# Redesigning a nanobody against an Actinomycetota monooxygenase

The target is a monooxygenase protein from Actinomycetota, or possibly one domain of it. The site lies mostly on β-strands and their adjoining loops, with a helix at its edge.

Target sequence: MTDRHVKMVGPVVRGMDADLAEAVIEAVEIDNPGAQVHVDDRGGYIRVSVPQRCRLTQTSLEEALGRPFPLAQLEPSLSAFAGRMNLTDDEIVWYLDRED

Starting nanobody: EVQLAESGGGLVEPGGSLRLSCAASGRISSFYEAGWGRQAPGKQRELVATITSDDKTNYVDSVKGRFTISRDNAKNTVYLQMNSLKPEDTAVYYCNAVQQEDGELRMLSWGQGTQVTVSS

Backbone model:
Amino acid sequence: MTDRHVKMVGPVVRGMDADLAEAVIEAVEIDNPGAQVHVDDRGGYIRVSVPQRCRLTQTSLEEALGRPFPLAQLEPSLSAFAGRMNLTDDEIVWYLDRED
Amino acid sequence: EVQLAESGGGLVEPGGSLRLSCAASGRISSFYEAGWGRQAPGKQRELVATITSDDKTNYVDSVKGRFTISRDNAKNTVYLQMNSLKPEDTAVYYCNAVQQEDGELRMLSWGQGTQVTVSS
């Protein structure tokens, strides 16, 4: 088999934070149209990942939660993430480590 | 590779207490997060308590007020103090950790586990 697996990036949320975990999944689906979103339960840690680049906006997350949620609060609420993370005022992007 | 070893399980009566220990072969001060999960017979493993590198804690509702997760960086050990134990707390308890490596957070494998049995 000569196919390559595409590297996956994105957040890992605690399953005990069920509302946040569901909101992150929904927001990732909205913010990455056309991307295949993978959700994997690793013993109560919920891994949400997409190929190469994963975007999560404050607007989508707040809409999914039904309440305000500043993105600056999300990083300390994560158990883990894959890839590098770039946080701005209104979005988070996880991306592959590449030479510049 | 950092390895985790659980201990402190046993047989206890309802209302009793146990303190579980998770010894690490590497520095726990480098962990992004550590946690305790449990698996009861015939059930999936569930995460019950976590502690971050800045000592923020999270608990599943069924153990809040009864269980306390803590760590001692000098002893390279994560603890789970379990009070007011109930028969439904009967399970194998496992610890886990998340390490940061070059801009990624990676979960370590769960340990071997320690059996907690609360007799009714």

Numbering is sequential along each chain and follows no antibody scheme. All structures and outcomes here are computed, not measured, so real binding may differ.

In the starting model, the binder's three variable loops (CDRs) and its framework all meet the target. Glu33 of CDR1 forms a salt bridge with target Arg14 and a hydrogen bond with target Tyr45. CDR2 also touches Arg14, framework Leu47 rests on target Met16, Gly44 and Tyr45, and CDR3 reaches target Arg42, Tyr45, Ala80 and Phe81. Each trial makes replacements in the best binder so far, called the reference, and is compared with it.

## Trial 1: Position 107

In CDR3 we change methionine 107 to isoleucine. The methionine lies against target Arg42 and Tyr45. The variant shows improved predicted binding and becomes the reference.

Ile107 keeps those partners, adds target Ile46 and Arg47, and hydrogen bonds through its backbone to Arg42. The backbone of binder Leu105 now bonds to Arg47, and binder Thr50 and Val60 reach target Met16, though binder Trp110 leaves target Gly43. The stiffer, β-branched side chain may seat CDR3 better along the target strand.

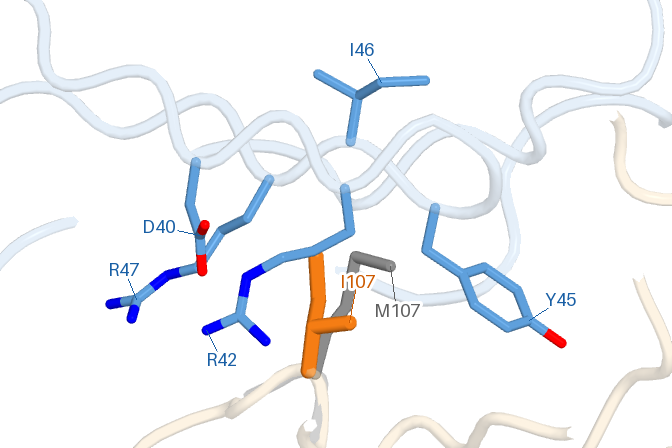
Methionine 107 (gray) to isoleucine (orange), with the old binder laid onto the new pose and target Asp40, Arg42, Tyr45, Ile46 and Arg47 in blue. In every panel, a dashed line is a polar contact in that particular model; the description keeps to bonds found in a majority of the models.

## Trial 2: Position 96

At the base of CDR3, asparagine 96 to glutamate replaces a residue touching target Tyr45. Predicted binding strength shrinks sharply, and the reference stands.

The variant cannot be placed on the target with confidence, so no contacts explain the loss. A longer, charged side chain may be hard to accommodate in this particular version of the binder.

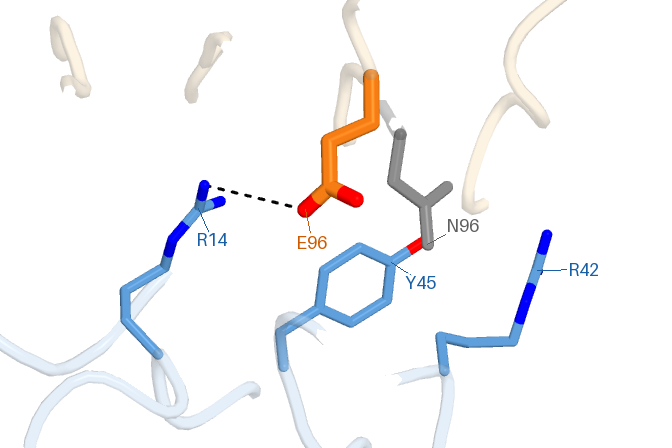
Asparagine 96 to glutamate, with target Arg14, Arg42 and Tyr45.

## Trial 3: Positions 33, 58 and 105

This trial combines glutamate 33 to glutamine, asparagine 58 to tyrosine and leucine 105 to isoleucine. Glu33 pairs with target Arg14 and hydrogen bonds to Tyr45 and Ser79, while Asn58 touches target Met16. Leu105 covers target Val12 and Ala80 through Ala82. The modelled complex is likely far looser than with the reference, which we keep.

No reliable pose emerges. Glutamine lacks the charge for a salt bridge, a plausible cause, but either of the other replacements could contribute.

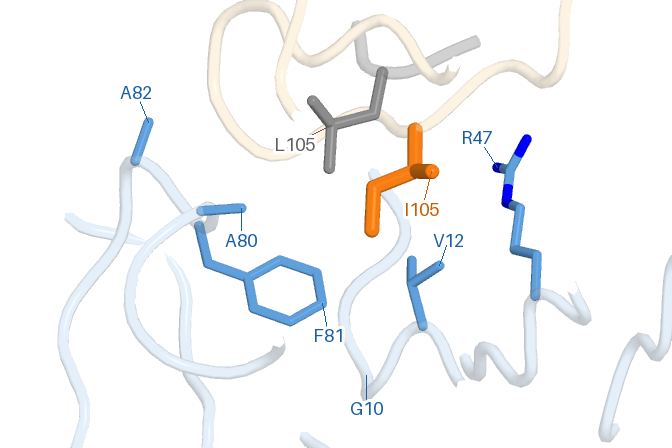
Leucine 105 to isoleucine, with target Val12, Arg47 and Ala80 through Ala82.

## Trial 4: Position 50

In CDR2, threonine 50 to methionine lengthens a side chain resting on target Met16. The change is predicted to hurt binding badly and is set aside.

The binder's position is too uncertain to interpret. Perhaps the longer side chain does not fit among its present neighbours.

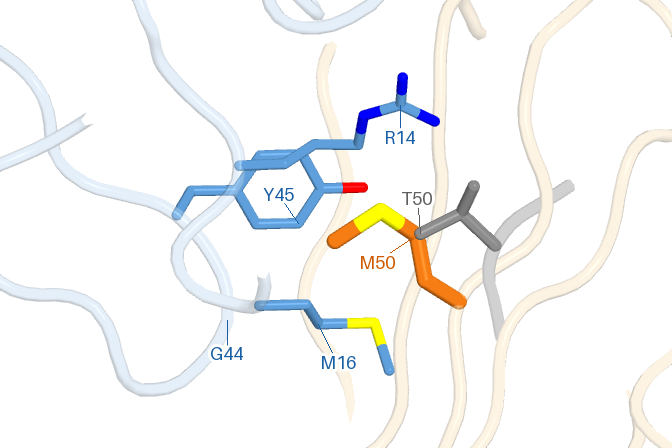
Threonine 50 to methionine, with target Arg14, Met16, Gly44 and Tyr45.

## Trial 5: Position 34

In CDR1, alanine 34 to valine enlarges a residue that only grazes target Tyr45. Computed binding is improved, tentatively, and Val34 joins the reference.

Valine also just brushes Tyr45, but the backbone of neighbouring binder Gly35 gains a hydrogen bond to that tyrosine. The benefit is probably indirect: valine favors an extended backbone and may hold this segment in a suitable shape.

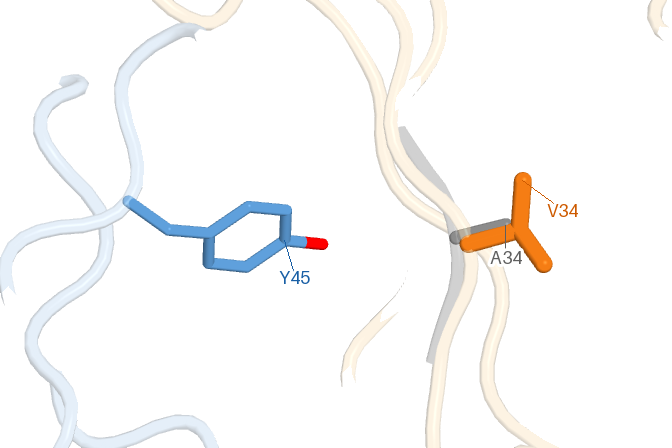
Alanine 34 to valine, with target Tyr45.

## Trial 6: Positions 32 and 96

Here tyrosine 32 to valine accompanies asparagine 96 to glutamate. Tyr32 leans on target Ala80, and Asn96 on target Tyr45. This variant is predicted to bind more tightly than the reference, and both replacements carry forward.

Val32 only skims target Ser79 and Ala80. Glu96 lies against target Arg42, Gly44 and Tyr45 and hydrogen bonds to the backbone of Gly44 and Tyr45. A carboxylate suits a loop offering backbone amides beside an arginine. Since the same glutamate fares badly in trial 2, it seems to depend on Val32, Val34 or both.

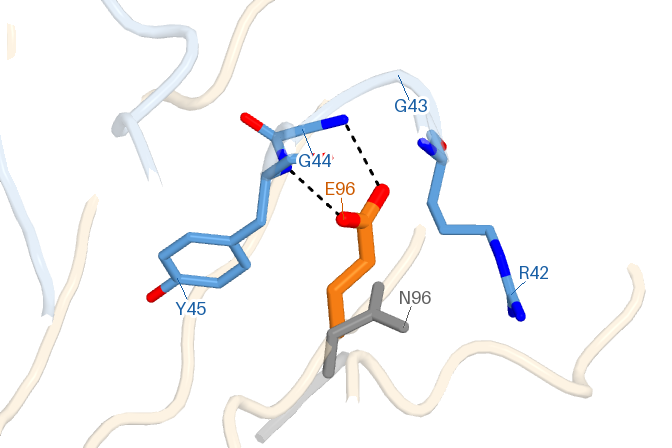
Asparagine 96 to glutamate, with target Arg42 through Tyr45.

## Trial 7: Positions 96 and 97

Next come glutamate 96 to valine and alanine 97 to phenylalanine. Glu96 bonds to the backbone of target Gly44 and Tyr45, while Ala97 hardly reaches Tyr45. The variant shows reduced predicted binding and is not kept.

Val96 touches target Gly43 and Tyr45, but its side chain cannot hydrogen bond, and Phe97 finds no lasting partner. Binder Tyr94 gains a bond to Gly43, while binder Gly35 and Arg45 lose theirs to the target. Lost polar contacts may explain the decline, though the bulky phenylalanine could share the blame.

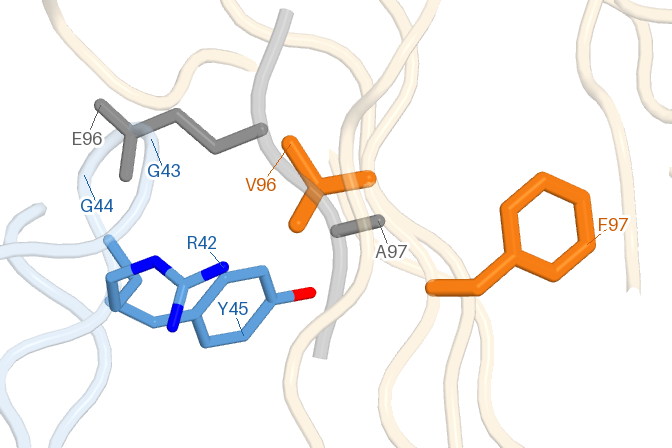
Glutamate 96 to valine and alanine 97 to phenylalanine, with target Arg42 through Tyr45.

## Trial 8: Position 55

In CDR2, aspartate 55 to glycine removes a side chain that has no consistent contact with the target. Predicted binding strength persists at about the same level, and the reference stays.

Glycine does not engage the target either, which probably explains the indifference.

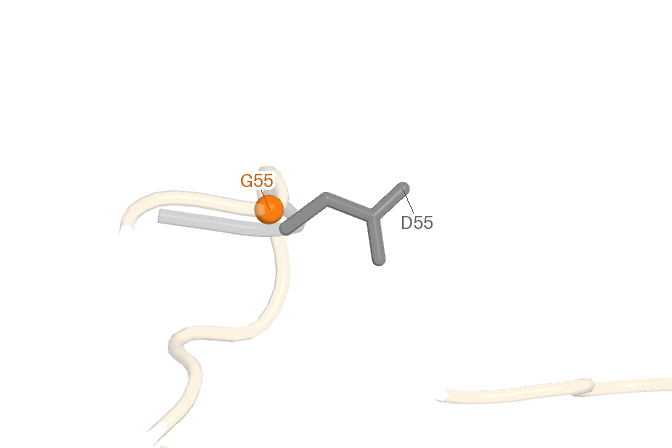
Aspartate 55 to glycine, with no target residue near enough to draw.

## Trial 9: Positions 58 and 109

This trial pairs asparagine 58 to serine with serine 109 to lysine. Asn58 rests on target Met16, and Ser109 lightly touches target Arg42. The computed complex is likely much looser than with the reference, so neither is retained.

Ser58 only grazes Met16, and Lys109 makes no stable contact. Binder Leu47, Glu96 and Ile107 lose their packing against target Gly15, Arg42 and Ile46, respectively. Repulsion between lysine and Arg42 could shift the interface, but the replacements are not tested separately.

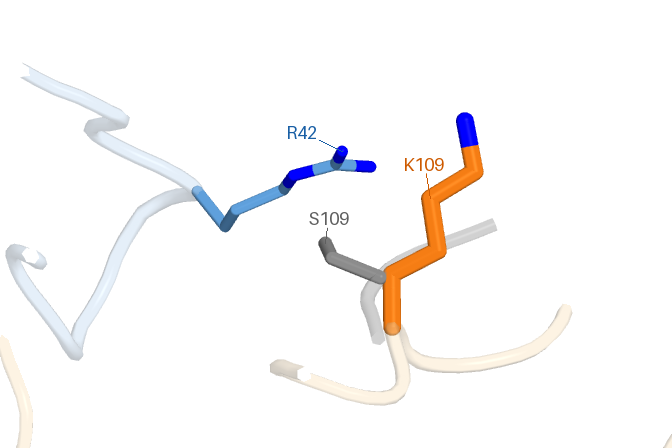
Serine 109 to lysine, with target Arg42.

## Trial 10: Positions 50, 55 and 58

CDR2 receives threonine 50 to methionine, aspartate 55 to glycine and asparagine 58 to glycine. Thr50 and Asn58 both touch target Met16, while Asp55 has no steady partner. The combination is predicted to help binding and becomes the reference.

Met50 spans target Arg14 and Met16, Gly58 just brushes Met16, and Gly55 stays clear. Flexible methionine suits both another methionine and an arginine's aliphatic stem. Given trial 4, it seems to need the right surroundings: removing the side chain at 58 may make room, although the other replacements acquired since then could matter too.

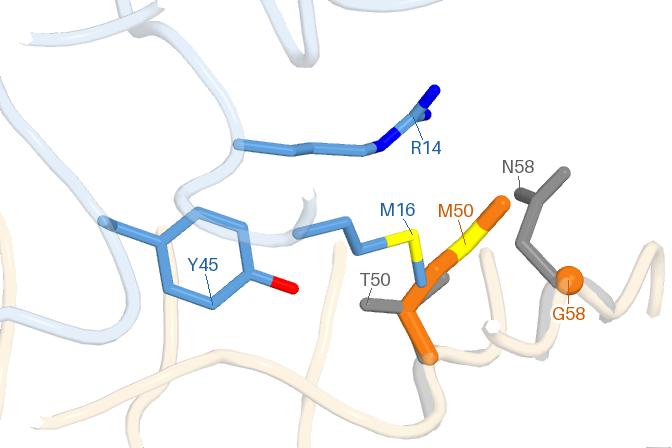
Threonine 50 to methionine and asparagine 58 to glycine, with target Arg14, Met16 and Tyr45.

## Trial 11: Position 35

Glycine 35 to serine adds a side chain where the binder's backbone hydrogen bonds to target Tyr45. Binding is, by tentative prediction, greatly reduced, and glycine stays.

The variant has no dependable pose. The close approach to Tyr45 may leave too little space for even a small side chain without disturbing the fit.

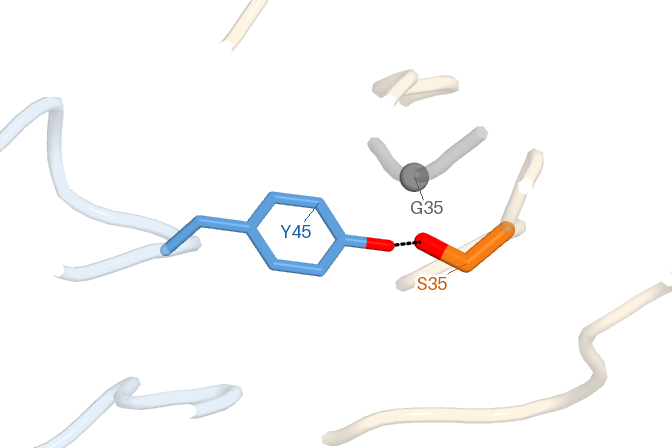
Glycine 35 to serine, with target Tyr45.

## Trial 12: Position 96

Glutamate 96 to asparagine restores the starting residue where Glu96 touches target Arg42 and bonds to the backbone of Gly44 and Tyr45. This variant is expected to bind less tightly than the reference, so Glu96 remains.

Asn96 retains only the packing against Tyr45. This single replacement isolates a contribution from glutamate in the current binder, probably because its reach and charge suit the target loop.

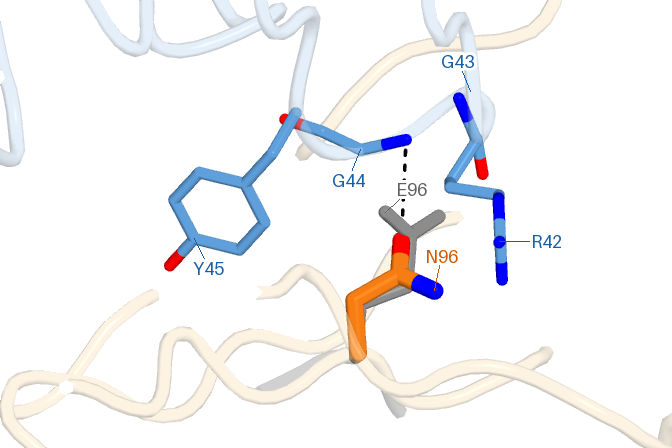
Glutamate 96 to asparagine, with target Arg42 through Tyr45.

## Trial 13: Position 35

Glycine 35 to methionine puts a long side chain on the residue whose backbone bonds to target Tyr45. The variant shows greatly reduced binding in the prediction and is dropped.

Met35 lies against target Gly44 and Tyr45, and binder Leu105 gains packing against target Arg47. However, the hydrogen bond from position 35 disappears, and binder Leu47 loses target Arg14 and Gly15, including its backbone bond to the latter. The added bulk seems to wedge that part of the interface open.

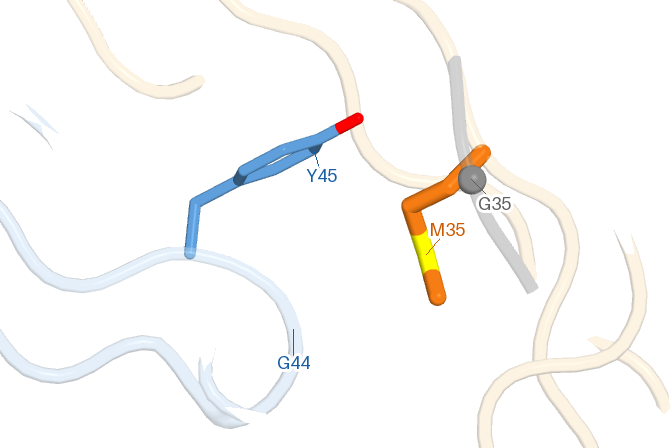
Glycine 35 to methionine, with target Gly44 and Tyr45.

## Trial 14: Positions 50, 58 and 96

Starting residues return with methionine 50 to threonine, glycine 58 to asparagine and glutamate 96 to asparagine. Met50 covers target Arg14 and Met16, Gly58 grazes Met16, and Glu96 holds the target loop around Gly44. Predicted binding strength shrinks steeply, and the reference stands.

Thr50 makes only glancing contacts, Asn58 rests on Met16, and Asn96 touches target Gly43 and Tyr45 without glutamate's hydrogen bonds. Binder Leu47 and Ile107 also lose their backbone bonds to target Gly15 and Arg42. The drop exceeds that in trial 12, suggesting that Met50 and Gly58, taken together, contribute as well.

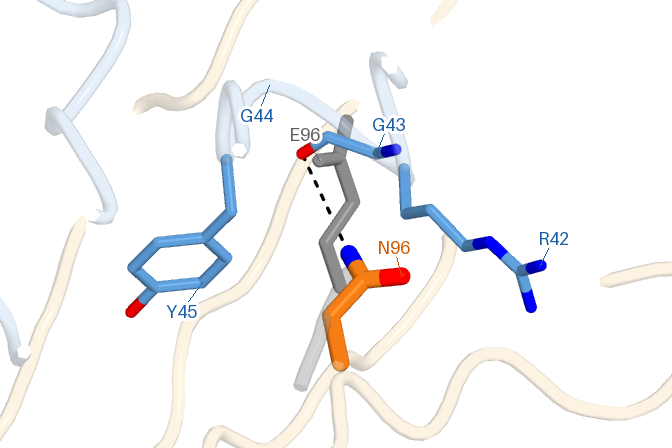
Glutamate 96 to asparagine, with target Arg42, Gly43, Gly44 and Tyr45.

## Trial 15: Positions 34 and 96

Valine 34 to tyrosine comes with glutamate 96 to tryptophan. Val34 skims target Tyr45, and Glu96 engages target Arg42, Gly44 and Tyr45. The modelled complex is likely far looser than with the reference, and both are discarded.

There is no trustworthy pose to inspect. Either large ring could crowd the region around Tyr45, and tryptophan cannot accept hydrogen bonds as the carboxylate does.

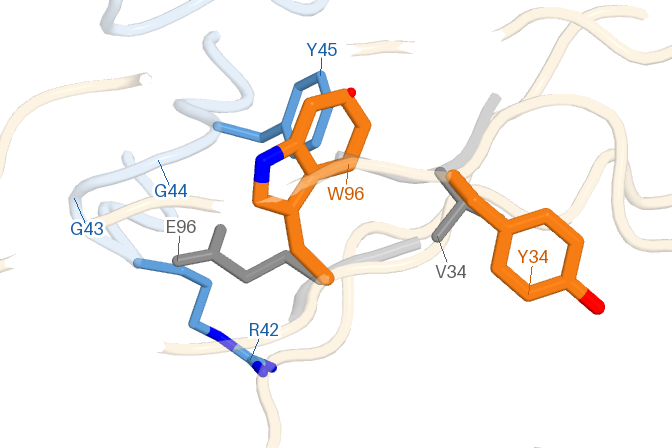
Glutamate 96 to tryptophan and valine 34 to tyrosine, laid onto the earlier design's pose, with target Arg42 through Tyr45.

## Trial 16: Positions 33, 34 and 105

The replacements are glutamate 33 to tyrosine, valine 34 to proline and leucine 105 to methionine. Glu33 bonds to target Arg14, Tyr45 and Ser79, Val34 brushes Tyr45, and Leu105 covers target Val12 and Ala80 through Ala82. Together they are predicted to hurt binding severely, and none is kept.

The binder's placement is uncertain, so the cause is too. Losing the salt bridge and distorting the backbone with proline are both reasonable suspects.

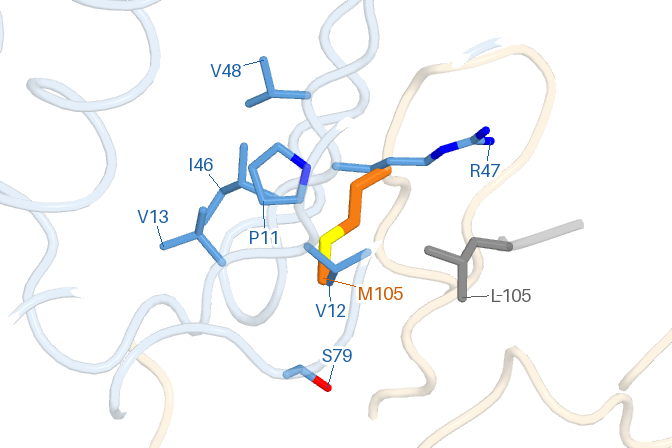
Leucine 105 to methionine, laid onto the earlier design's pose, with target residues including Val12, Ile46, Arg47 and Ser79.

## Trial 17: Position 105

Leucine 105 to alanine shortens a residue that lies over target Val12 and Ala80 through Ala82, with its backbone bonded to target Arg47. Computed binding is tentatively unchanged, and the reference keeps leucine.

Ala105 preserves the backbone bond and still touches Phe81 and Ala82. Binder Gln100 picks up Ala80, binder Ile107 picks up Val12, and binder Gly103 forms a backbone bond with target Gly83. These neighbours appear to compensate for the smaller side chain.

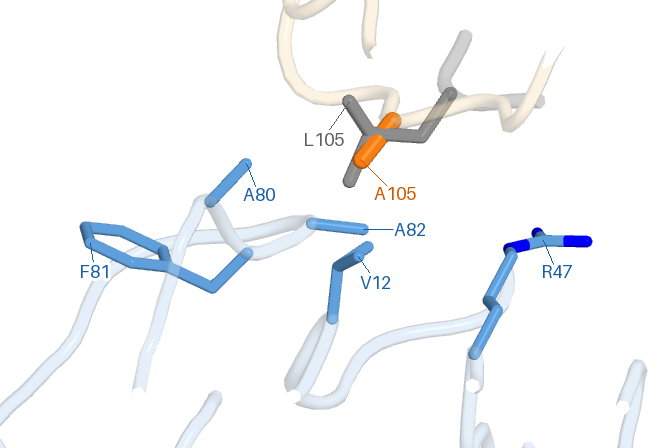
Leucine 105 to alanine, with target Val12, Arg47 and Ala80 through Ala82.

## Trial 18: Position 58

Glycine 58 to aspartate adds a charge at a position in slight contact with target Met16. This variant is predicted to bind about as tightly as the reference, which stays.

Asp58 likewise only grazes Met16. Glycine is evidently not essential here, which weakens the idea that Met50 simply needs empty space at 58.

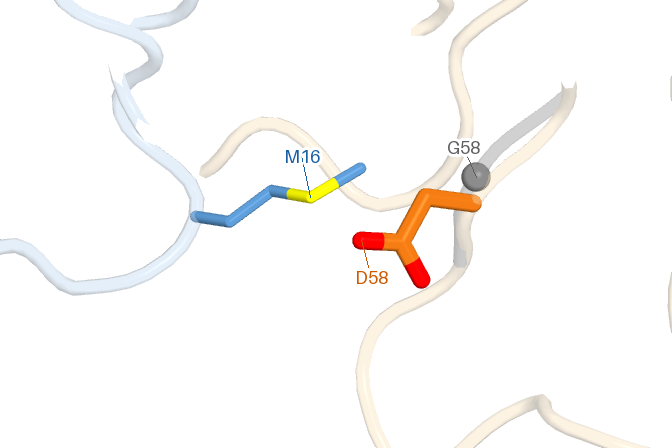
Glycine 58 to aspartate, with target Met16.

## Trial 19: Position 35

Glycine 35 to lysine places a long, charged side chain where the backbone bonds to target Tyr45. The variant shows much weaker predicted binding and is not adopted.

No convincing pose results. As with serine and methionine, crowding is the simplest inference, and the site's arginines may also repel the positive charge.

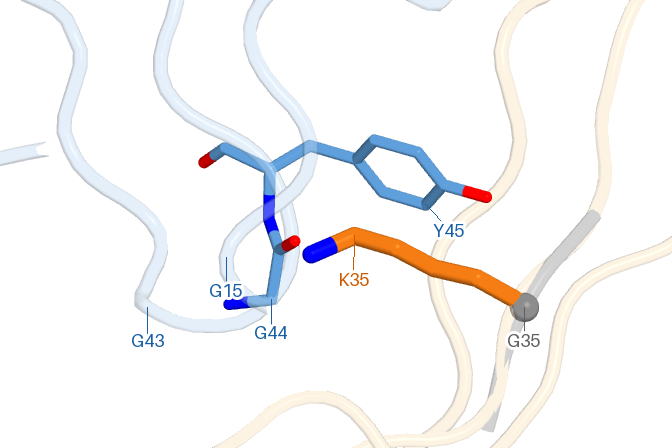
Glycine 35 to lysine, laid onto the earlier design's pose, with target Gly15, Gly43, Gly44 and Tyr45.

## The final design

The best design is the one from trial 10. It differs from the start by Val32, Val34, Met50, Gly55, Gly58, Glu96 and Ile107. Its interface is modelled with confidence, and its predicted binding is far better than that of the starting nanobody.

Final sequence: EVQLAESGGGLVEPGGSLRLSCAASGRISSFVEVGWGRQAPGKQRELVAMITSDGKTGYVDSVKGRFTISRDNAKNTVYLQMNSLKPEDTAVYYCEAVQQEDGELRILSWGQGTQVTVSS

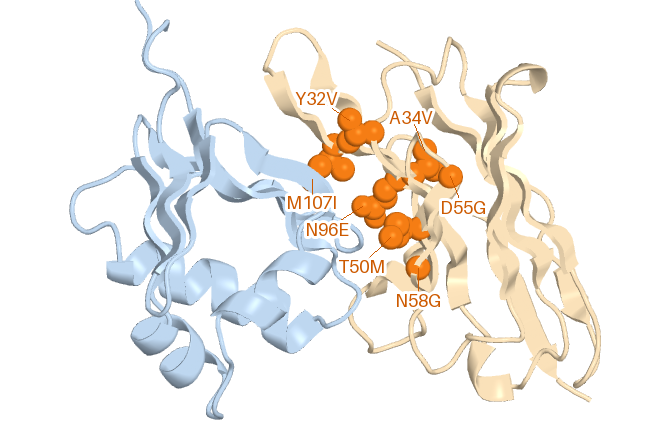
The whole final complex, with the target in pale blue, the binder in pale orange and side chains that differ from the start as orange spheres.

## What this target wants from a binder

The predictions favor a binder that fits closely around target Tyr45 and brings acidic side chains to either side of it. Binder Glu33 pairs with target Arg14 and bonds to Tyr45 and Ser79, although it is never tested alone. Binder Glu96 bonds to the target backbone at Gly44 and Tyr45, a benefit seen only with valines at 32 and 34. Binder position 35 is best left as glycine, its backbone bonded to Tyr45.

Around this centre, the predictions favor hydrophobic packing supported by backbone hydrogen bonds. Binder Ile107 lies along target Arg42 and Tyr45 through Arg47, and binder Val98 touches target Val12 and Tyr45. Binder Leu47, Met50 and Val60 gather around target Met16, with Leu47 bonded to target Gly15 and Met50 favored only alongside other replacements. There is latitude at binder positions 55 and 58, which accept glycine or aspartate, and at 105, which accepts leucine or alanine.

The predictions argue against any side chain tried at 35 and against giving up Glu96 once it is established. Less certainly, because these come only in combinations, they also disfavor removing the charge at 33, placing tyrosine or proline at 34, and putting lysine at 109 beside target Arg42.